A binder to this site on a bacterial YhcH/YjgK/YiaL family protein has to satisfy two kinds of chemistry at once. The β-strands present aliphatic and aromatic side chains that gain from being covered, while the adjoining loops are rich in charged groups that are costly to take out of water without a partner.

The target's sequence is: MILAPLAHAERYLALHPLFSEAFAFLRRFDLDTLAPGIHAVRGDSVFAIVEAAEGRTREAARLESHRRYIDIQLILEGVDEMGWRPLSQCRQPLGDHDEDRDIRFFADAPATWVAAHAGMFCVFFPEDAHAPLVSSGPLRKVVMKVAVDASP

The binder is a nanobody (VHH), which starts as: EVQLVESGGGLVQPGGSLRLSCAASGFTFSSFALSWVRQAPGKGLEWIGRISRKGKTDYNPSLKSLVTISRDNSKNTLYLQMNSLRAEDTATYYCARQPGGFDKDEDDVNYYAYWGQGTTVTVSS

Here is the predicted structure of the unmutated complex.
Amino acid sequence: MILAPLAHAERYLALHPLFSEAFAFLRRFDLDTLAPGIHAVRGDSVFAIVEAAEGRTREAARLESHRRYIDIQLILEGVDEMGWRPLSQCRQPLGDHDEDRDIRFFADAPATWVAAHAGMFCVFFPEDAHAPLVSSGPLRKVVMKVAVDASP
Amino acid sequence: EVQLVESGGGLVQPGGSLRLSCAASGFTFSSFALSWVRQAPGKGLEWIGRISRKGKTDYNPSLKSLVTISRDNSKNTLYLQMNSLRAEDTATYYCARQPGGFDKDEDDVNYYAYWGQGTTVTVSS
């Protein structure tokens, strides 16, 4: 997993061929004015989810993992506290992997908690189980989905 | 390019039945879940239901008794069977697809990226 300010994004572009497109979307001048919902960037290979959330407690958050997509989560407003655990250490699945949603949930407790403030991003690879949206108040964020197997 | 094209709309009497079709192209149809959504005149979008890539269906509880969603992967076609139609079922009917790997609830119409142009159903005597 990665936690960094957006200004440092260039350090990470080599990790995936489509990260340059994903981070270009996150650097848009009009990013803060985008409507909530889905924004396509490159078909099913790169898309953005613009969302506002009220925040939840640590107890309400579950570890989740994705197999086909990498998450790049940029915080626009507020603070998003995110639980993390290596997927290889998750022993308590809450059902099977949902192939349509590309998600599996776990009852395992996070090993680590990080706080992402406005202007910071997290990258979660398929091996990174994560529990996002923990906050004492409202937050806004953009979640980039980058297909693991997509290439230019 | 992803394309979804609805057909089979028209005028039907109350109590009648209608089957809508959605022809899909530009993507691997069998690899995606698909949904039906409708919009009555002057109203917002209303999610009808979804069919998974393996054929599991989920429906809006208020519409569950009136509709059946099916798919034919050999024809790249999604279907909506509607029975016992009422005047309030007058709407434009859309087929829609989420992006792959989407982890939000499928009944939230804000999270559909690909839409057809719709087919209009009018229920009138």

Residues are numbered sequentially along each chain, not by an antibody scheme. All structures, and the consequences of every mutation, are predicted by computation rather than measured. Each mutant is made from, and compared with, the best design so far, called the template.

F102→V, in CDR3, is predicted to be beneficial and is carried forward. The phenylalanine lies against target I38 and I49, whereas the valine meets I38 and F47, so the smaller branched group may fit this hydrophobic patch better. Elsewhere, binder R50 gains a salt bridge to target D100, and binder D103 loses one to target K145.

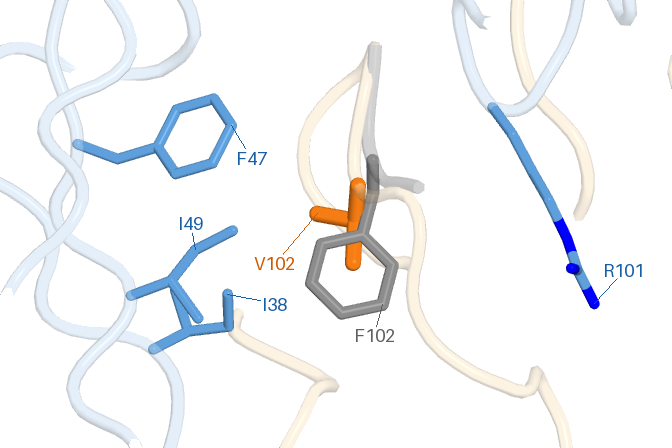
F102→V beside target I38, F47, I49 and R101, with the old side chain gray, the new one orange and target residues blue. Only one of the repeated predictions is pictured each time, with dashes for its possible hydrogen bonds; the text follows the consensus of the predictions, so the two can differ.

The CDR3 mutant D103→P with D105→K ranks better and becomes the template. Binder D103 sits close to the like charge of target E64, while proline is uncharged and only grazes target I49 and R101. Position 105 gives up a marginal contact with target R101. Relief of repulsion is a plausible cause, although the two mutations are not separated.

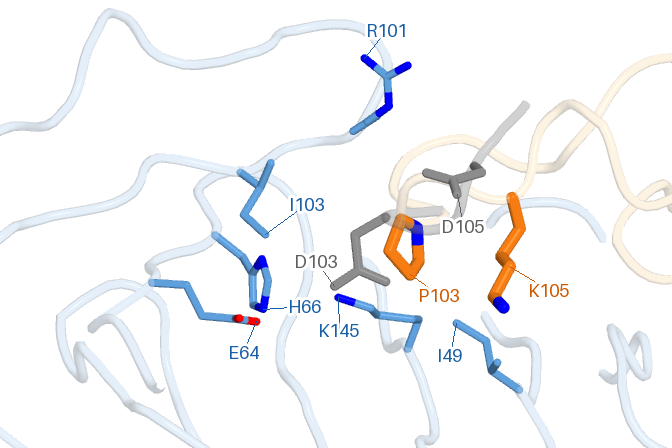
D103→P and D105→K, with target I49, E64, H66, R101, I103 and K145.

Combining V102→F with E106→S is predicted to be strongly deleterious. The restored phenylalanine trades target F47 for I49, and serine cannot keep the salt bridge from binder E106 to target R101. The earlier preference for valine suggests that the reversion bears part of the cost.

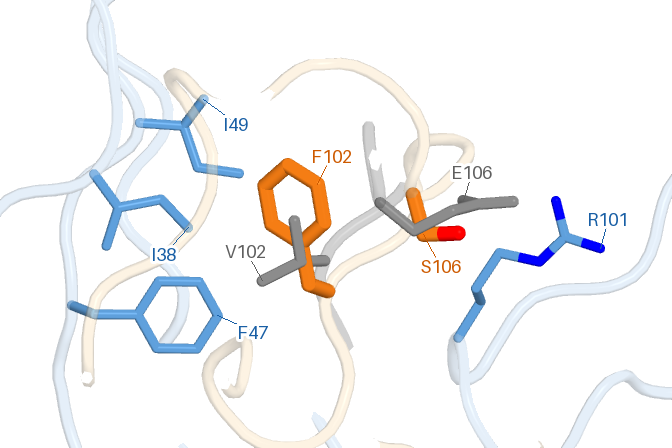
V102→F and E106→S, with target I38, F47, I49 and R101.

The CDR3 mutations P103→G, Y112→M and Y114→N together rank far worse. Positions 103 and 112 make only glancing contacts before and after, but binder Y114 rests on target D44 and hydrogen-bonds to its side chain and backbone, all of which asparagine forfeits. Glycine may also loosen the loop, and binder V102 leaves target F47.

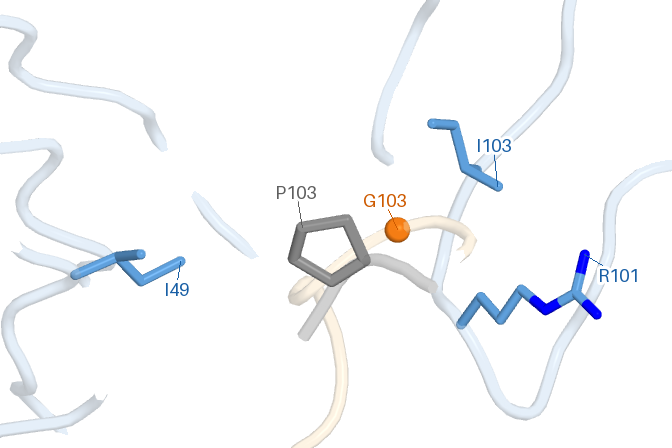
P103→G near target I49, R101 and I103.

With K104→Y, the nanobody is predicted to bind more tightly, and the tyrosine is kept. The lysine hardly reaches target R101, whose charge it shares, whereas the ring settles against target R101 and F105, probably burying more surface. Binder A33 and R53 also gain contacts with target D100.

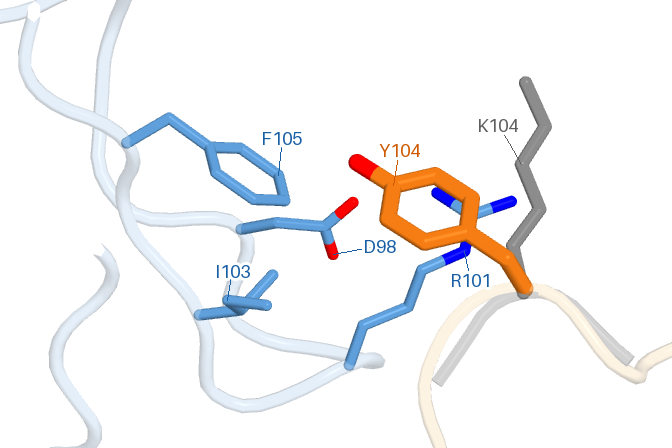
K104→Y among target D98, R101, I103 and F105.

Y114→N on its own is computed to be unfavorable. The hydrogen bonds and packing with target D44 disappear again, presumably because the shorter side chain cannot span the gap. The tyrosine therefore appears useful in its own right.

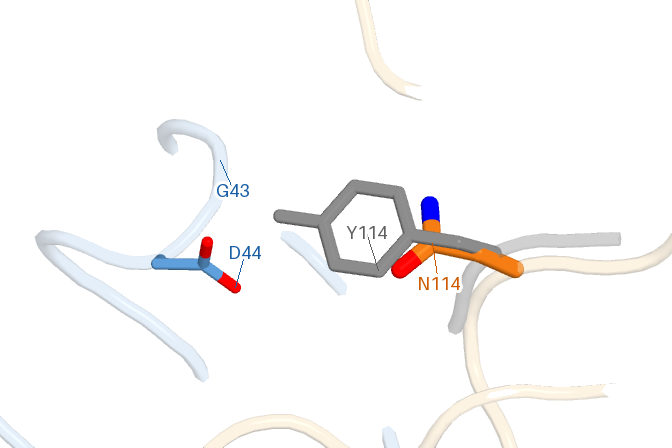
Y114→N beside target G43 and D44.

Replacing two CDR3 acids with amides, E106→N and D108→N, is predicted to be very harmful. The salt bridge from position 106 to target R101 dwindles to a faint contact, and binder R53 no longer lies against target E99. Position 108 has no stable contact in either form, so any part it plays is likely indirect.

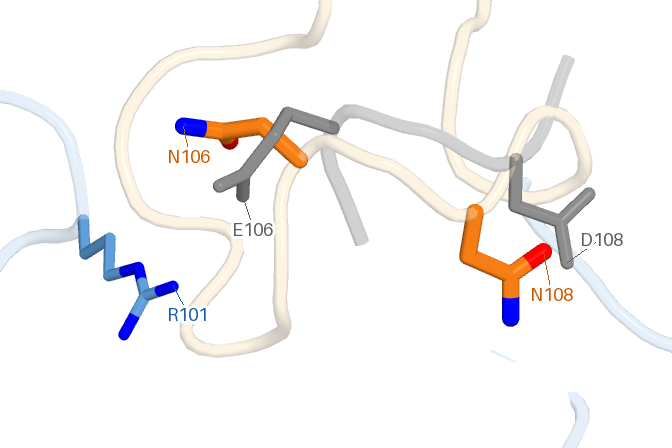
E106→N and D108→N, with target R101.

R53→S in CDR2, paired with N110→D in CDR3, is predicted to be neutral, and the template stands. Serine loses the arginine's salt bridges to target E99 and D100, but it hydrogen-bonds to D100 and removes a positive charge near target R68, which may compensate. Position 110 bonds to target I38 backbone to backbone, an interaction that survives the change of side chain.

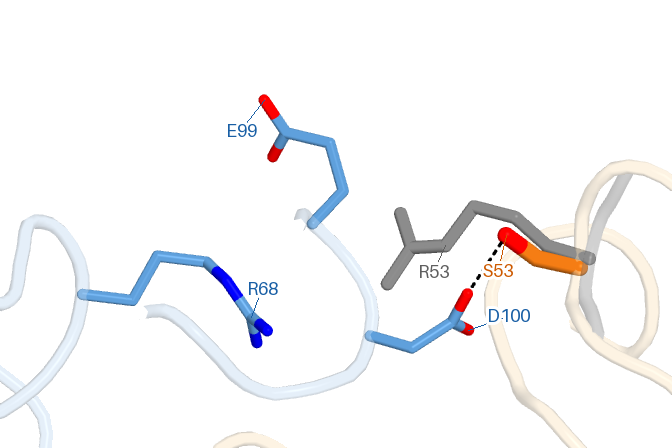
R53→S near target R68, E99 and D100.

G100→Y, in CDR3, ranks far worse. Where glycine only skims the surface, tyrosine lies against target R68, Y69, E99 and D102 and adds hydrogen bonds. These richer contacts do not explain the result. Binder A33 does lose its backbone hydrogen bond to target D100, and the loop may need the compactness or backbone freedom of glycine.

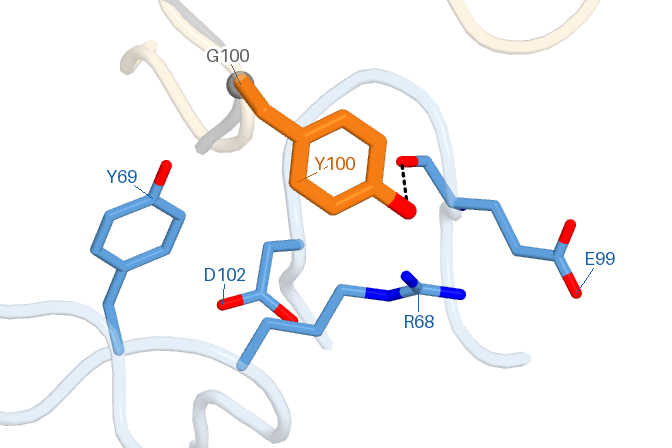
G100→Y among target R68, Y69, E99 and D102.

Enlarging a CDR3 ring by Y111→W is computed to be highly unfavorable. Tryptophan keeps the tyrosine's contacts with target G37, I38 and I49 and extends to E51. However, binder Y104 leaves target R101 and F105 and hydrogen-bonds to target E51, which suggests that the extra bulk disturbs a useful neighbor.

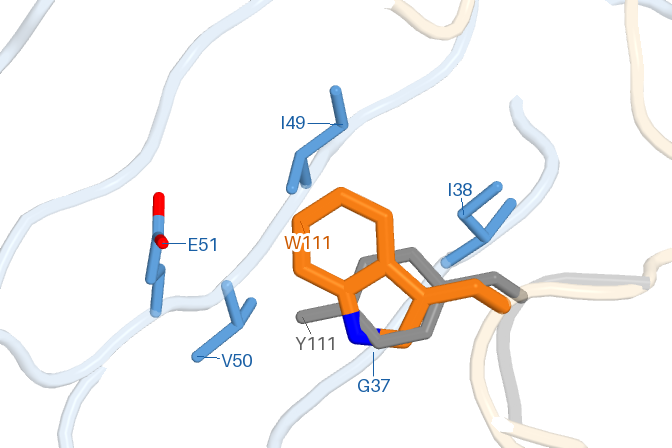
Y111→W against target G37, I38, I49, V50 and E51.

The CDR1 mutations S31→D and A33→P, together with E106→N, are predicted to be helpful, and all three enter the template. Position 31 makes no lasting contact before or after. Proline 33 rests against target D100 in place of alanine's backbone hydrogen bond, and binder N106 holds target R101 by a hydrogen bond instead of a salt bridge. Binder G100 also gains a backbone hydrogen bond to target Y69, while binder P103 engages target R101 and I103. No single mutation can take the credit, but a charge at 106 is evidently dispensable in this setting.

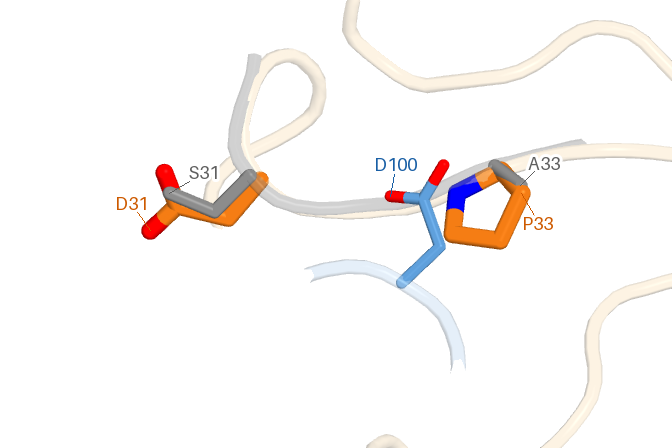
A33→P and S31→D, with target D100.

The Y111→R mutant is predicted to bind much more weakly. Arginine retains target I38 but lets go of G37 and I49, and binder P103 and Y104 lose some of their own contacts. A flexible, charged side chain seems a poor substitute for a ring on this nonpolar surface.

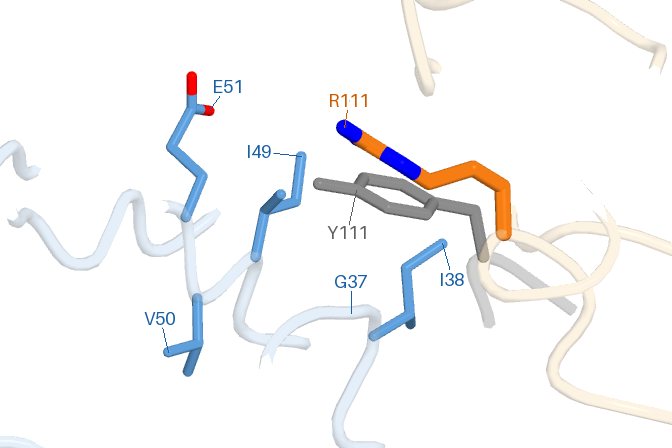
Y111→R against target G37, I38, I49, V50 and E51.

R50→F in CDR2 with R97→P in CDR3 ranks far worse. In the template, binder R50 brushes target D100 and R101, and binder R97 forms a salt bridge with target D44. The mutant cannot be placed reliably on the target, so its contacts are unknown. Proline cannot make that bridge and may distort the base of CDR3, though the phenylalanine could also contribute.

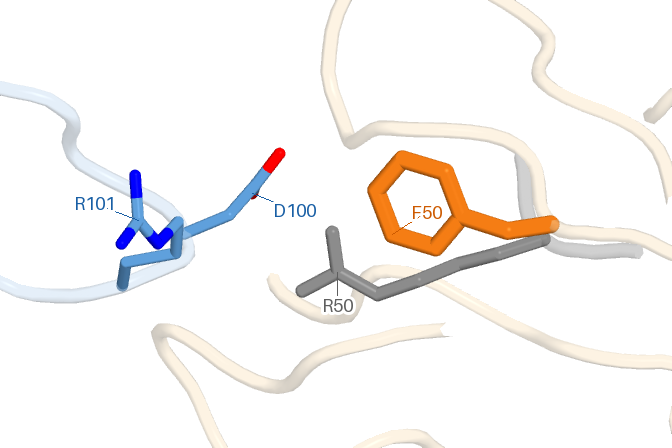
R50→F laid onto the template's pose, near target D100 and R101.

P103→Q is predicted to be severely deleterious. The proline now nestles against target H66, I103 and K145, with a backbone hydrogen bond to R101. Glutamine associates with target D100 instead, and binder Y104 loses its hold on target E64. The proline ring probably sets a loop shape that serves both positions.

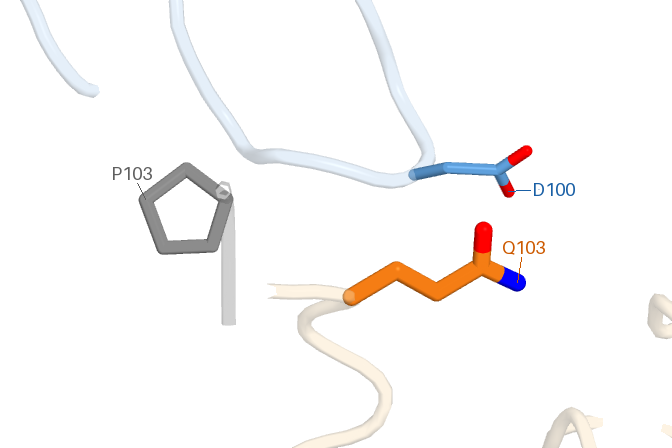
P103→Q near target D100, with the template laid onto the mutant's pose.

G101→I is computed to be strongly unfavorable. This CDR3 glycine lies lightly among target F47, R68, Y69, K145 and residues 100 to 102. Isoleucine makes firmer contact with target F47, Y69 and R101, but binder P33 parts from target D100 and binder R53 from target E99. There appears to be no room for this bulk without shifting the other loops.

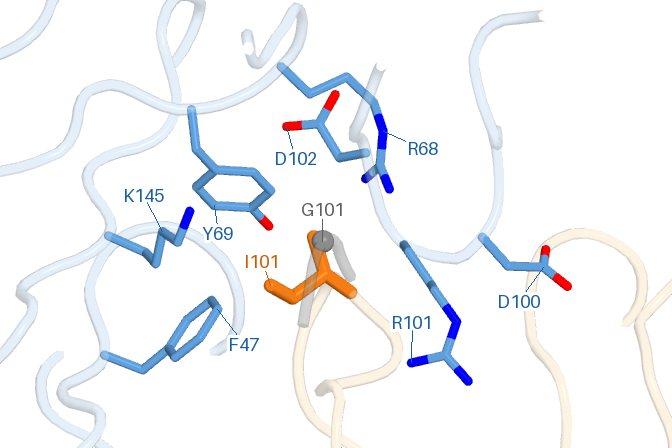
G101→I among target F47, R68, Y69, D100, R101, D102 and K145.

The combination of R53→N, P103→I and Y111→D ranks far worse. Asparagine keeps only a trace of the arginine's contact with the target's acidic loop. Isoleucine, like glutamine before it, moves to target D100 as binder Y104 loses target E64. Aspartate, like arginine at 111, retains only target I38. Each change could contribute to the loss.

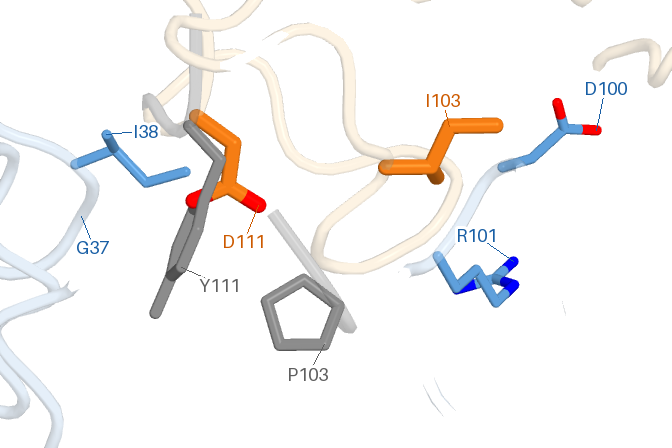
P103→I and Y111→D near target G37, I38, D100 and R101, with the template laid onto the mutant's pose.

The best design overall carries S31→D, A33→P, F102→V, D103→P, K104→Y, D105→K and E106→N. It ranks far better than the starting nanobody, and its interface is predicted with confidence.

Its sequence is: EVQLVESGGGLVQPGGSLRLSCAASGFTFSDFPLSWVRQAPGKGLEWIGRISRKGKTDYNPSLKSLVTISRDNSKNTLYLQMNSLRAEDTATYYCARQPGGVPYKNDDVNYYAYWGQGTTVTVSS

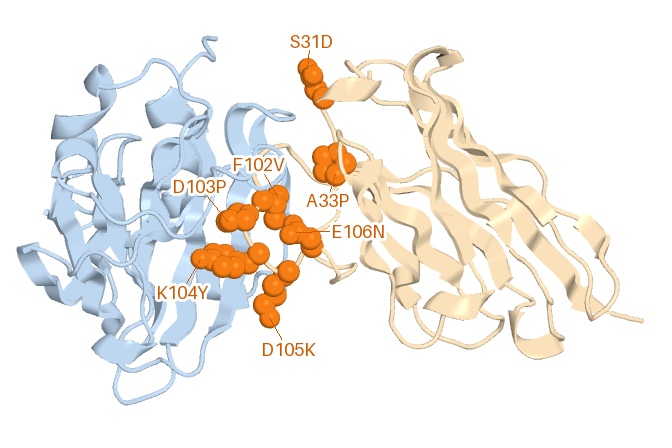
The whole final complex, with the target pale blue, the binder pale orange and side chains that differ from the start as orange spheres.

Against this target, the predictions favor an interface carried mainly by CDR3, with side chains matched in size to the hydrophobic patch. Binder P99 and a compact valine at 102 cover target I38 and F47, while tyrosine at 111 covers target G37, I38 and I49. Glycines at 100 and 101 and proline at 103 appear to shape the loop, and tyrosine at 104 offers a ring to target I103 and F105 and a hydrogen bond to E64.

Around that core, they favor polar partners for the charged loops: binder R97 and Y114 for target D44, which binder F32 also covers, and a side chain at 106 able to bond with target R101. Binder P33 and R53 meet target D100, although a small hydrogen-bonding residue may suffice at 53. The predictions disfavor bulk at 100 to 102, charge or a larger ring at 111, replacement of the proline at 103 and a short side chain at 114. Added contacts at one position are no assurance of improvement, particularly when neighboring residues lose theirs.